# Designing an antibody against an archaeal DUF86 protein

The target was a DUF86 domain-containing protein from Candidatus Woesearchaeota archaeon, possibly one domain of a longer protein. The binder was an antibody Fv, the paired variable domains of a heavy and a light chain.

Target sequence: MNRKNLRLIELFNRIEEHVSQAKELFSKDYKEDRIIFNALCMECFQAINSAIDLGEEILSIANIGIPITYRDIFNKLCDAGWISKEITKCISTLIYYRNVISHEYHKITFEELKDVVDKLDCLIDFLAV

Starting binder, heavy then light chain: VH: EVQLQQSGAELVKPGASVKLSCTASGFTSTLTHFHWVKQRPEQGLEWIGRIGPASRITKYDPKFQGKATITADTSSNSAYLQLSSLTSEDTAVYYCSRDVKPNTMDYWGQGTLVTVSA VL: DIQMTQSPSSLSASLGGKVTITCKASQDVLPLLAWYQHKPGKGPRLLIHYITMLQPGIPSRFSGSGSGRDYSFSISNLEPEDIATYYCLQSLRSSTFGGGTKLEIK

Predicted complex (target, then binder):
Amino acid sequence: MNRKNLRLIELFNRIEEHVSQAKELFSKDYKEDRIIFNALCMECFQAINSAIDLGEEILSIANIGIPITYRDIFNKLCDAGWISKEITKCISTLIYYRNVISHEYHKITFEELKDVVDKLDCLIDFLAV
Amino acid sequence: EVQLQQSGAELVKPGASVKLSCTASGFTSTLTHFHWVKQRPEQGLEWIGRIGPASRITKYDPKFQGKATITADTSSNSAYLQLSSLTSEDTAVYYCSRDVKPNTMDYWGQGTLVTVSA
Amino acid sequence: DIQMTQSPSSLSASLGGKVTITCKASQDVLPLLAWYQHKPGKGPRLLIHYITMLQPGIPSRFSGSGSGRDYSFSISNLEPEDIATYYCLQSLRSSTFGGGTKLEIK
């Protein structure tokens, strides 16, 4: 097993684990429990960050180019035919939410957080490349 | 207990269409893709395509573009395979399968025999 | 379009022996390579995913290896229940099965 493949498997597993944990926490009383709410936000944040890391790894392996922004990672993958426009748009929205969580954590609404959890399936679709 | 239950055997005429179903039970939290796989008599497995049941994003092997249509119903935890313009080449066993992790096809249905005969 | 060439197409071996099956991909499939066992009248069974990772409940006498375009699958200490057809599967962007290997025990 070469180092490239081990790194990719690590990122696949990390994304799967964070998405799974986010969905589990979402099924609990996160609206009533601040600890559960904070954990849910963190799992969503880490799922998205791990997807960004995977996207950068794929760009490097495929020699597609150096991205300017996190969104540019996925635009370049889409242009190269690795992911669909639908997946790209969905992940772009997740990156927006990732920024909200990181900077204005207390201002994400329950409706927005539901939208994040629903869109985490795009990261699972991304793993299917 | 996780199970995939497929619809029963079909006997159909050339030129017709058929719609096969697959229902998942025992899954609680980690829904990923449904896949459809074809096996002709005395031949190997052929991947037809997949669908993300929540996203409804589909992907097909190019050989099945225009032949196969995959749909899903999240409320019933089911996926469907429609085959159009049937010929004798469509006589096969059709399997559904389900990922636990992406691209793993961990669970499989029992298969549905489709026989296309004049 | 990724092609998978699996060999041999059939194989005969003795109980307690070891067999090795190979798959060659037309391009690098990263770690997205799995091995399946298929017996008549049943759905296929996942044995190994991500090239080397055994599924829960699969005996350690099954193993997988490889990288890039070249992959191998082995069964040691062959048992009668290992009579089956075996397939590799690549899952980069789409999925493609190898042609299969029928294993017989003589």

Every structure and every binding outcome described here came from a prediction model, not from a laboratory. Residues are numbered sequentially along each chain.

The site was mostly helical and had two characters. Facing the heavy chain were the target's acidic Glu16, Glu86, Asp121 and Asp125, with Lys23 among them and Ile124 and Leu127 alongside. Facing the light chain was a greasier stretch: Met1, Leu8, Ile9, Phe12, Trp82 and Val129. In the starting model, heavy-chain His33 and Ser55 hydrogen-bonded to Asp125, while light-chain Leu30, Pro31 and Leu32 covered the nonpolar stretch.

Round 1. The binder was altered by glycine in place of heavy-chain Ala54, in the second CDR loop, and threonine in place of light-chain Ser91, in the third. Ala54 had only grazed the target's Asp121, and Ser91 its Ala128. The binder's predicted grip on the target was thereby tightened, and both replacements joined the baseline. Gly54 now made a hydrogen bond to Asp121 through its own backbone, and neighboring Pro53 touched the same residue. Thr91 sat much as Ser91 had, so the gain may lie with the heavy chain, though the two were not separated.

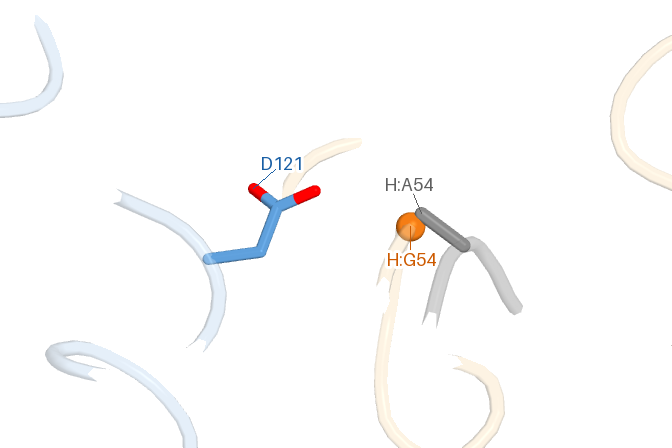
Glycine in place of heavy-chain Ala54, near the target's Asp121; the old side chain is gray, the new one orange and the target's residues blue. In every panel, a dashed line is a polar contact in that particular model; some don't hold up in repeat predictions, and the text doesn't count them.

Round 2. Next came arginine in place of heavy-chain Gly54, which held that backbone hydrogen bond, and phenylalanine in place of light-chain Tyr50, which lay against the target's Ile9 and Phe12. Predicted effect of the pair: neutral for binding. The baseline stayed as it was. Arg54 leaned on Asp121 but also sat near Lys23, whose positive charge it shares, which may have offset any benefit. Phe50 kept both of Tyr50's contacts, as one aromatic ring can for another.

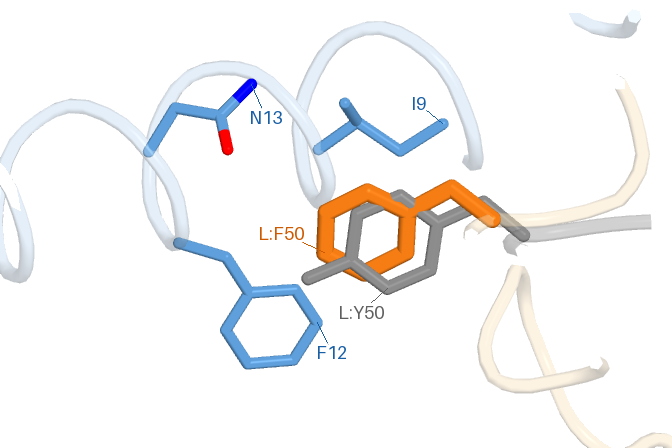
Phenylalanine in place of light-chain Tyr50, with the target's Ile9, Phe12 and Asn13.

Round 3. Four replacements were made: arginine for heavy-chain Ile57, which touched Glu86; leucine for heavy-chain Pro102, against Leu127; isoleucine for light-chain Leu30, against Leu8 and Trp82; and leucine for light-chain Ile51, against Met1. Should these be adopted, the model expected the target to be held much more weakly, so they were dropped. Arg57 did form salt bridges with Glu86 and Asp125, and Leu102 gained contacts. But Ser55 lost its hydrogen bond to Asp125, light-chain Asp28 lost its salt bridge with Lys4, and Leu51 left Met1. Those losses probably outweighed the gains.

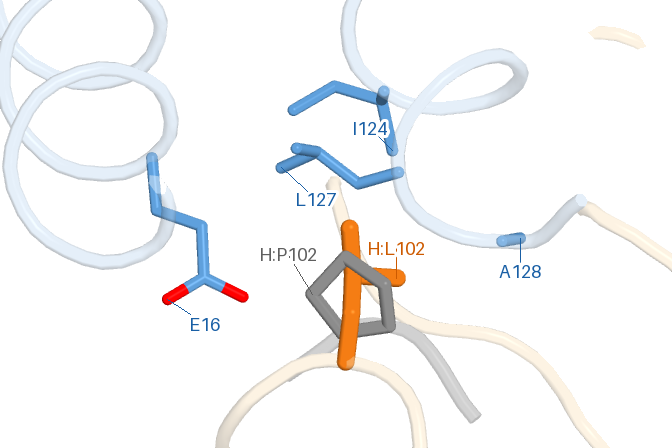
Leucine in place of heavy-chain Pro102, with the target's Glu16, Ile124, Leu127 and Ala128.

Round 4. Isoleucine replaced heavy-chain Leu31, which rested on Lys23, and phenylalanine replaced light-chain Leu92, which rested on Trp82. The double variant was annotated as affinity-lowering by the prediction, and the baseline was retained. Yet Ile31 reached more of the target than Leu31 had, adding Val19, Ser20 and Ile124, and Phe92 still met Trp82. Only Pro53's contact with Asp121 disappeared, so the contacts do not really explain the result.

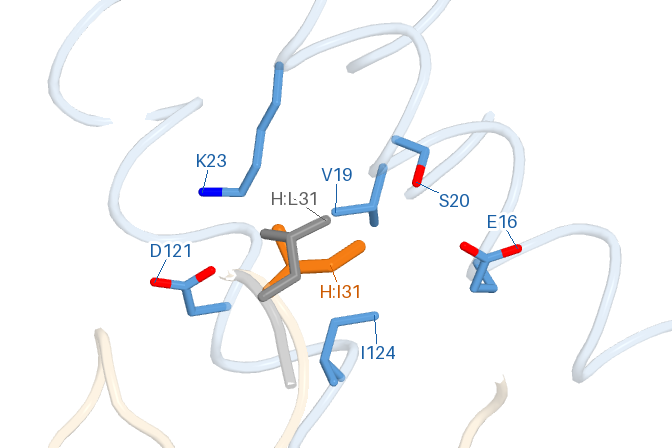
Isoleucine in place of heavy-chain Leu31, with the target's Glu16, Val19, Ser20, Lys23, Asp121 and Ile124.

Round 5. Glycine took the place of heavy-chain Ser55, which hydrogen-bonded to Asp125, and isoleucine the place of light-chain Leu32, which lay on Phe12. The predicted affinity of this variant, set against the baseline, came out behind, and neither replacement was kept. Gly55 has no side chain to offer Asp125, and it made no steady contact. Ile32 still covered Phe12, so the lost hydrogen bond is the likelier cause, though the Asp28 salt bridge with Lys4 went too.

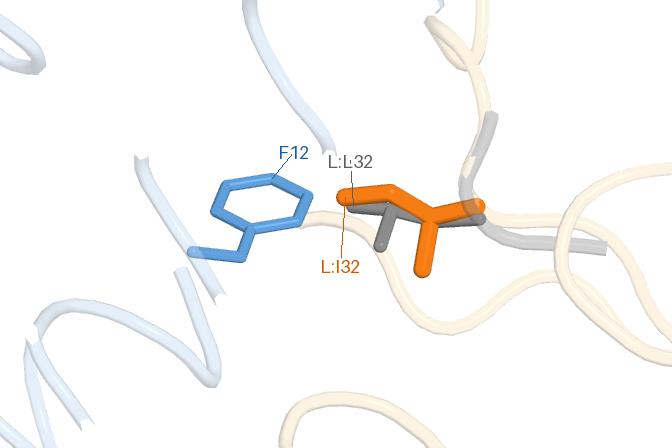
Isoleucine in place of light-chain Leu32, beside the target's Phe12.

Round 6. The binder was altered by leucine for heavy-chain Pro102, which touched Leu127; arginine for light-chain Pro31, which covered Asn5, Leu8, Ile9 and Phe12; and leucine for light-chain Thr91, near Ala128. Its predicted grip was greatly loosened, and the baseline stood. The model could not place this variant reliably, so there are no new contacts to read. One plausible contributor is Arg31, which would bring a charge to a largely nonpolar patch.

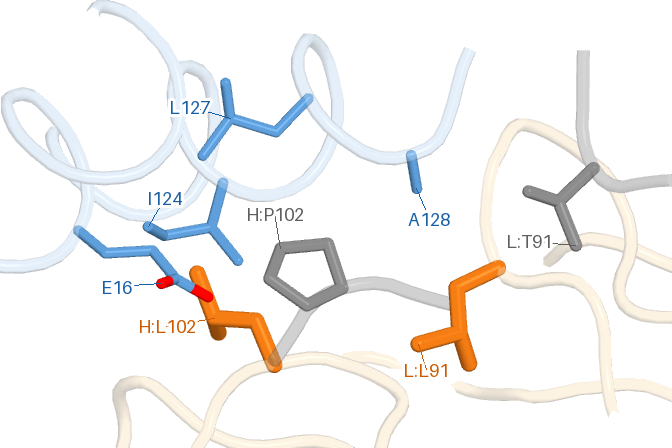
Leucine in place of heavy-chain Pro102 and of light-chain Thr91, with the target's Glu16, Ile124, Leu127 and Ala128.

Round 7. Asparagine replaced heavy-chain Gly54, with its backbone hydrogen bond to Asp121; valine replaced light-chain Leu30, which lay on Leu8 and Trp82; and serine replaced light-chain Thr91, near Ala128. Predicted effect of the trio: strongly unfavorable for binding. None was kept. Asn54 still hydrogen-bonded to Asp121, and Ser91 stayed at the margin. Val30, however, touched Asn5 instead of Leu8 and Trp82, perhaps because its side chain is shorter.

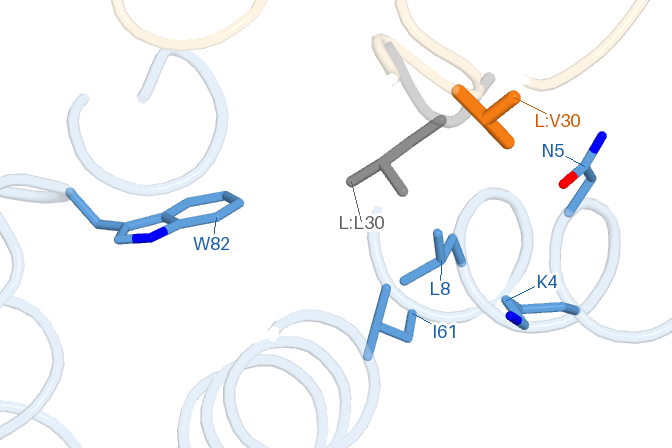
Valine in place of light-chain Leu30, with the target's Lys4, Asn5, Leu8, Ile61 and Trp82.

Round 8. This round put leucine in place of heavy-chain Gly52, which skimmed Asp125; arginine for heavy-chain Ser55, hydrogen-bonded to Asp125; tyrosine for light-chain Leu30, on Leu8 and Trp82; and asparagine for light-chain Thr52, on Met1. Should they be adopted, the target was predicted to be held far more weakly, and the baseline did not change. No dependable arrangement emerged from the model. All four new side chains are larger than the old, so crowding is possible, but no contacts confirm it.

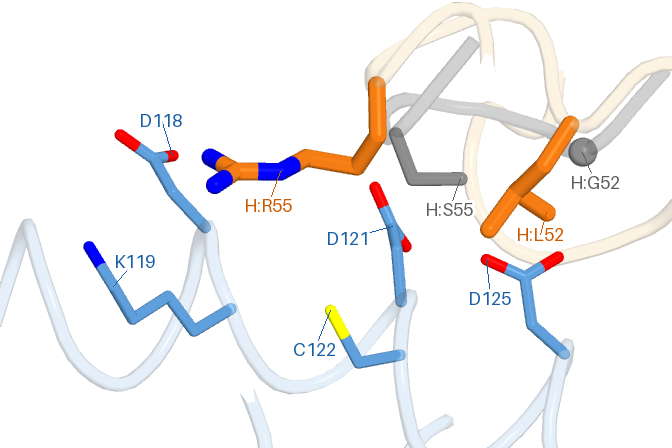
Arginine in place of heavy-chain Ser55 and leucine in place of Gly52, laid onto the earlier design's pose, with the target's Asp118, Lys119, Asp121, Cys122 and Asp125.

Round 9. Glutamine replaced heavy-chain Pro53 and leucine replaced Gly54, both of which met Asp121. On the light chain, lysine replaced Pro31, over Asn5, Leu8, Ile9 and Phe12, and threonine replaced Leu92, on Trp82. The variant was annotated as severely affinity-lowering by the prediction, and all four were discarded. Its placement was again too uncertain to interpret. Lys31 and Thr92 would both add polarity beside nonpolar target residues, a likely handicap.

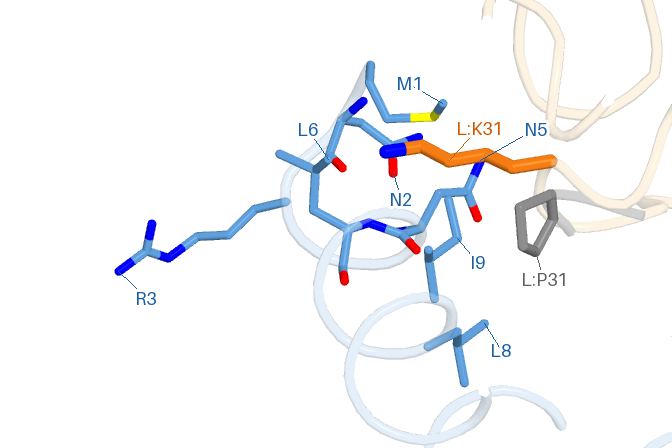
Lysine in place of light-chain Pro31, laid onto the earlier design's pose, with the target's Met1, Asn2, Arg3, Asn5, Leu6, Leu8 and Ile9.

Round 10. Valine replaced light-chain Leu92 and lysine replaced light-chain Arg93; both old residues lay on Trp82. The predicted affinity, set against the baseline, came out far behind, so the baseline held. Val92 kept its contact with Trp82, but Lys93 slipped away to the edge of Ala80 and Gly81. Since lysine is also positively charged, charge alone does not account for the drop. Heavy-chain Arg50 also lost a hydrogen bond to the backbone of Ala128, and the Asp28 salt bridge with Lys4 vanished.

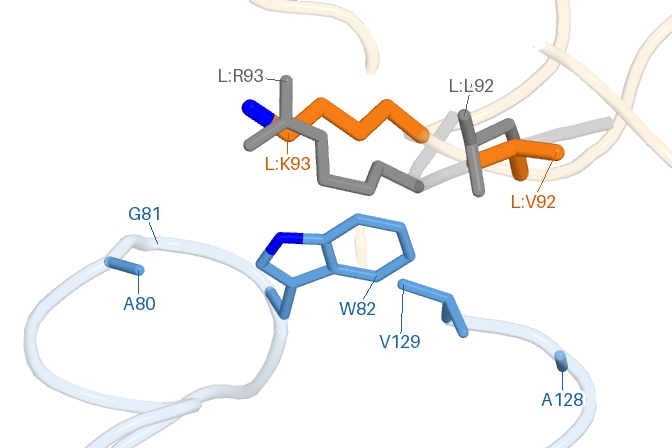
Lysine in place of light-chain Arg93 and valine in place of Leu92, with the target's Ala80, Gly81, Trp82, Ala128 and Val129.

Round 11. The binder was altered by asparagine for light-chain Asp28, which formed a salt bridge with Lys4, and aspartate for light-chain Arg93, which lay on Trp82. Its grip was predicted to be loosened severely, and neither replacement was carried forward. With no trustworthy pose, the new contacts are unknown. The first replacement removes a charge opposite Lys4 and the second reverses one, so either could have contributed.

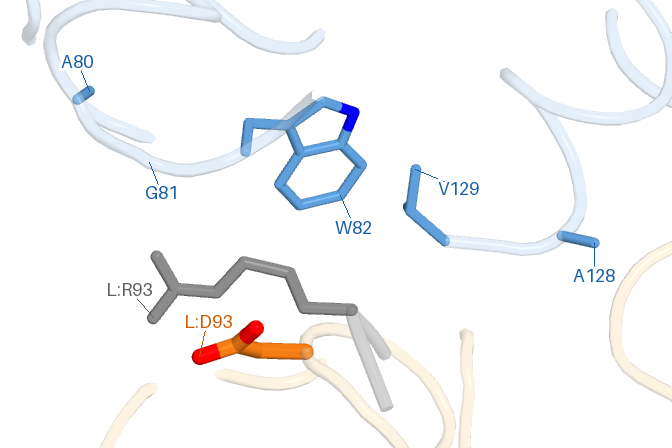
Aspartate in place of light-chain Arg93, with the target's Ala80, Gly81, Trp82, Ala128 and Val129.

Round 12. Phenylalanine was placed at two positions: for heavy-chain Ile57, against Glu86, and for light-chain Leu32, against Phe12. Predicted effect of the pair: highly unfavorable for binding. The baseline remained. The model settled on no clear interface. Phenylalanine is bulkier than either residue it replaced and may not have fitted, but nothing shows which position mattered.

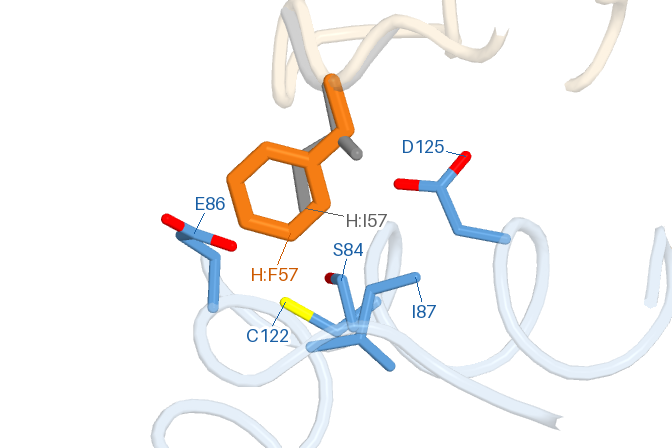
Phenylalanine in place of heavy-chain Ile57, with the target's Ser84, Glu86, Ile87, Cys122 and Asp125.

Round 13. Aspartate replaced heavy-chain Ser55, the hydrogen-bonding partner of Asp125, and glycine replaced light-chain Leu30, on Leu8 and Trp82. Should both be adopted, the prediction was that the target would be held much more weakly; both were set aside. The pose was too unsure to show contacts. Asp55 would probably be repelled by Asp125, and Gly30 gives up a nonpolar side chain.

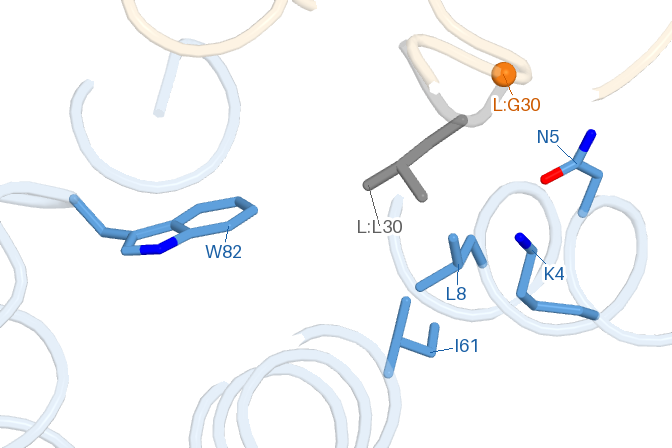
Glycine in place of light-chain Leu30, laid onto the earlier design's pose, with the target's Lys4, Asn5, Leu8, Ile61 and Trp82.

Round 14. On the heavy chain, isoleucine replaced Leu31, which rested on Lys23, arginine replaced Thr32 and glycine replaced Asp106; on the light chain, proline replaced Val29. The last three old residues had no steady contact. The variant was annotated as affinity-enhancing by the prediction, and all four replacements entered the baseline. Arg32 formed a salt bridge with Glu16, a natural match of charges and the likeliest source of the gain. Ile31 also reached Val19 and Ile124, while Gly106 and Pro29 touched nothing steadily.

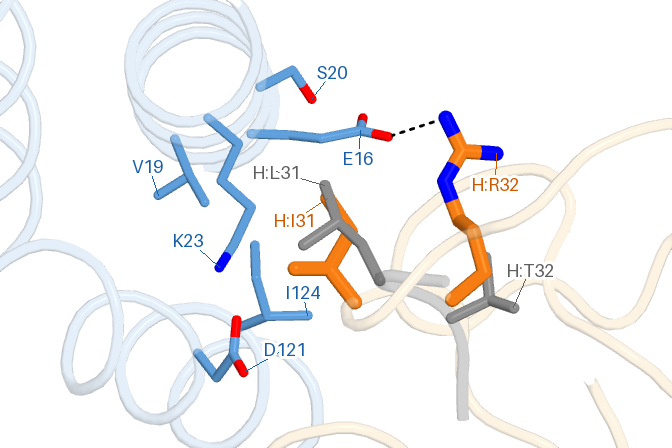
Isoleucine in place of heavy-chain Leu31 and arginine in place of Thr32, with the target's Glu16, Val19, Ser20, Lys23, Asp121 and Ile124.

Round 15. Three heavy-chain replacements followed: aspartate for Thr30, which hydrogen-bonded to Lys23 and Asp121; asparagine for Gly52, which just reached Asp125; and alanine for Val100, which had no steady contact. The predicted affinity, set against the baseline, came out ahead, and all three were carried forward. Asn52 hydrogen-bonded to Asp125 and to the backbone of Asp121, probably the main benefit. Asp30 and Ala100 made no steady contact. The gain came even though His33 let go of Asp125 and Asp28 of Lys4.

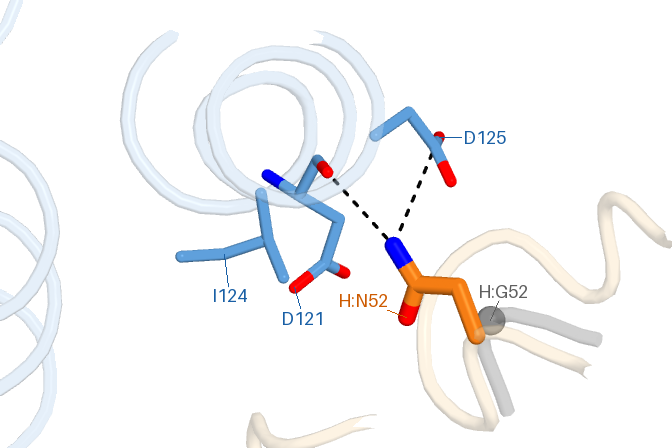
Asparagine in place of heavy-chain Gly52, with the target's Asp121, Ile124 and Asp125.

Round 16. Serine replaced heavy-chain Asn52, with its hydrogen bonds to Asp121 and Asp125; arginine replaced Ile57, on Glu86, Ile87 and Asp125; and leucine replaced Pro102, on Phe12, Asn13, Glu16 and Leu127. The binder's grip was predicted to be loosened, and the baseline was left alone. Arg57 gained salt bridges with Glu86 and Asp125, but the shorter Ser52 merely skirted Asp121 and Asp125. Heavy-chain Asn103 also lost its hydrogen bond to the backbone of Leu127. Together these losses probably cost more than the new charges gave.

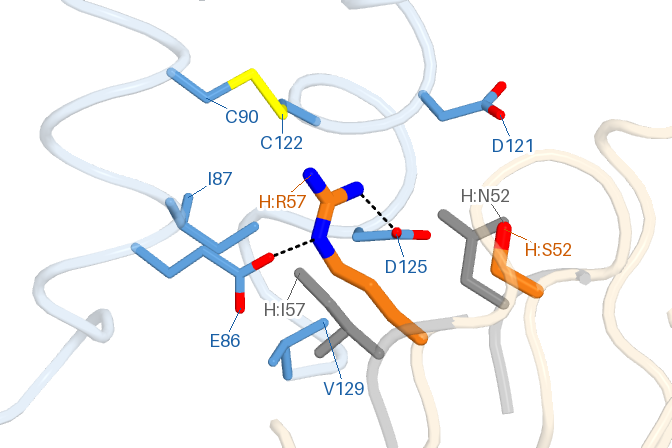
Arginine in place of heavy-chain Ile57 and serine in place of Asn52, with the target's Glu86, Ile87, Cys90, Asp121, Cys122, Asp125 and Val129.

The overall best was therefore the design from round 15, which combined the replacements of rounds 1, 14 and 15. It was predicted to bind far better than the starting binder, through a confidently modelled interface.

Final binder, heavy then light chain: VH: EVQLQQSGAELVKPGASVKLSCTASGFTSDIRHFHWVKQRPEQGLEWIGRINPGSRITKYDPKFQGKATITADTSSNSAYLQLSSLTSEDTAVYYCSRDAKPNTMGYWGQGTLVTVSA VL: DIQMTQSPSSLSASLGGKVTITCKASQDPLPLLAWYQHKPGKGPRLLIHYITMLQPGIPSRFSGSGSGRDYSFSISNLEPEDIATYYCLQTLRSSTFGGGTKLEIK

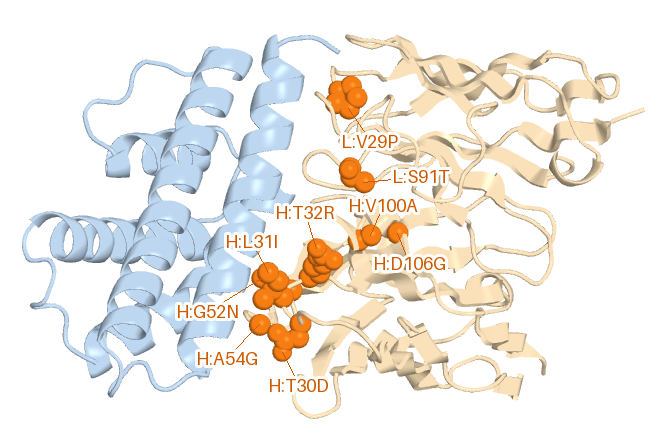
The whole final complex, with the target pale blue, the binder pale orange and the side chains that differ from the start shown as orange spheres.

What does this target want from a binder? Replacements always came in groups, so these lessons are what the predictions favor, not proven rules.

On the heavy chain, they favor polar or positive side chains that answer the target's acids: Arg32 for Glu16, and Asn52 and Ser55 for Asp125. At position 55, glycine, arginine and aspartate all came in losing groups. A new salt bridge was no guarantee: arginine at 57 fell behind twice despite making two, and Ile57 remained the better-supported choice. So did Pro102, since leucine there was in a losing group each time. Isoleucine at 31 is less certain, having appeared in both a losing and a winning group.

On the light chain, the predictions favor compact nonpolar residues over Leu8, Ile9, Phe12 and Trp82: Leu30, Pro31, Leu32 and Leu92. Even close relatives such as isoleucine or valine came in losing groups, and charge at position 31 looks especially risky. Position 50 seems to need an aromatic ring more than a hydroxyl. Arg93 is best left alone, as both lysine and aspartate accompanied large predicted losses. The salt bridge from Asp28 to Lys4 looks helpful but dispensable, because the best design did without it.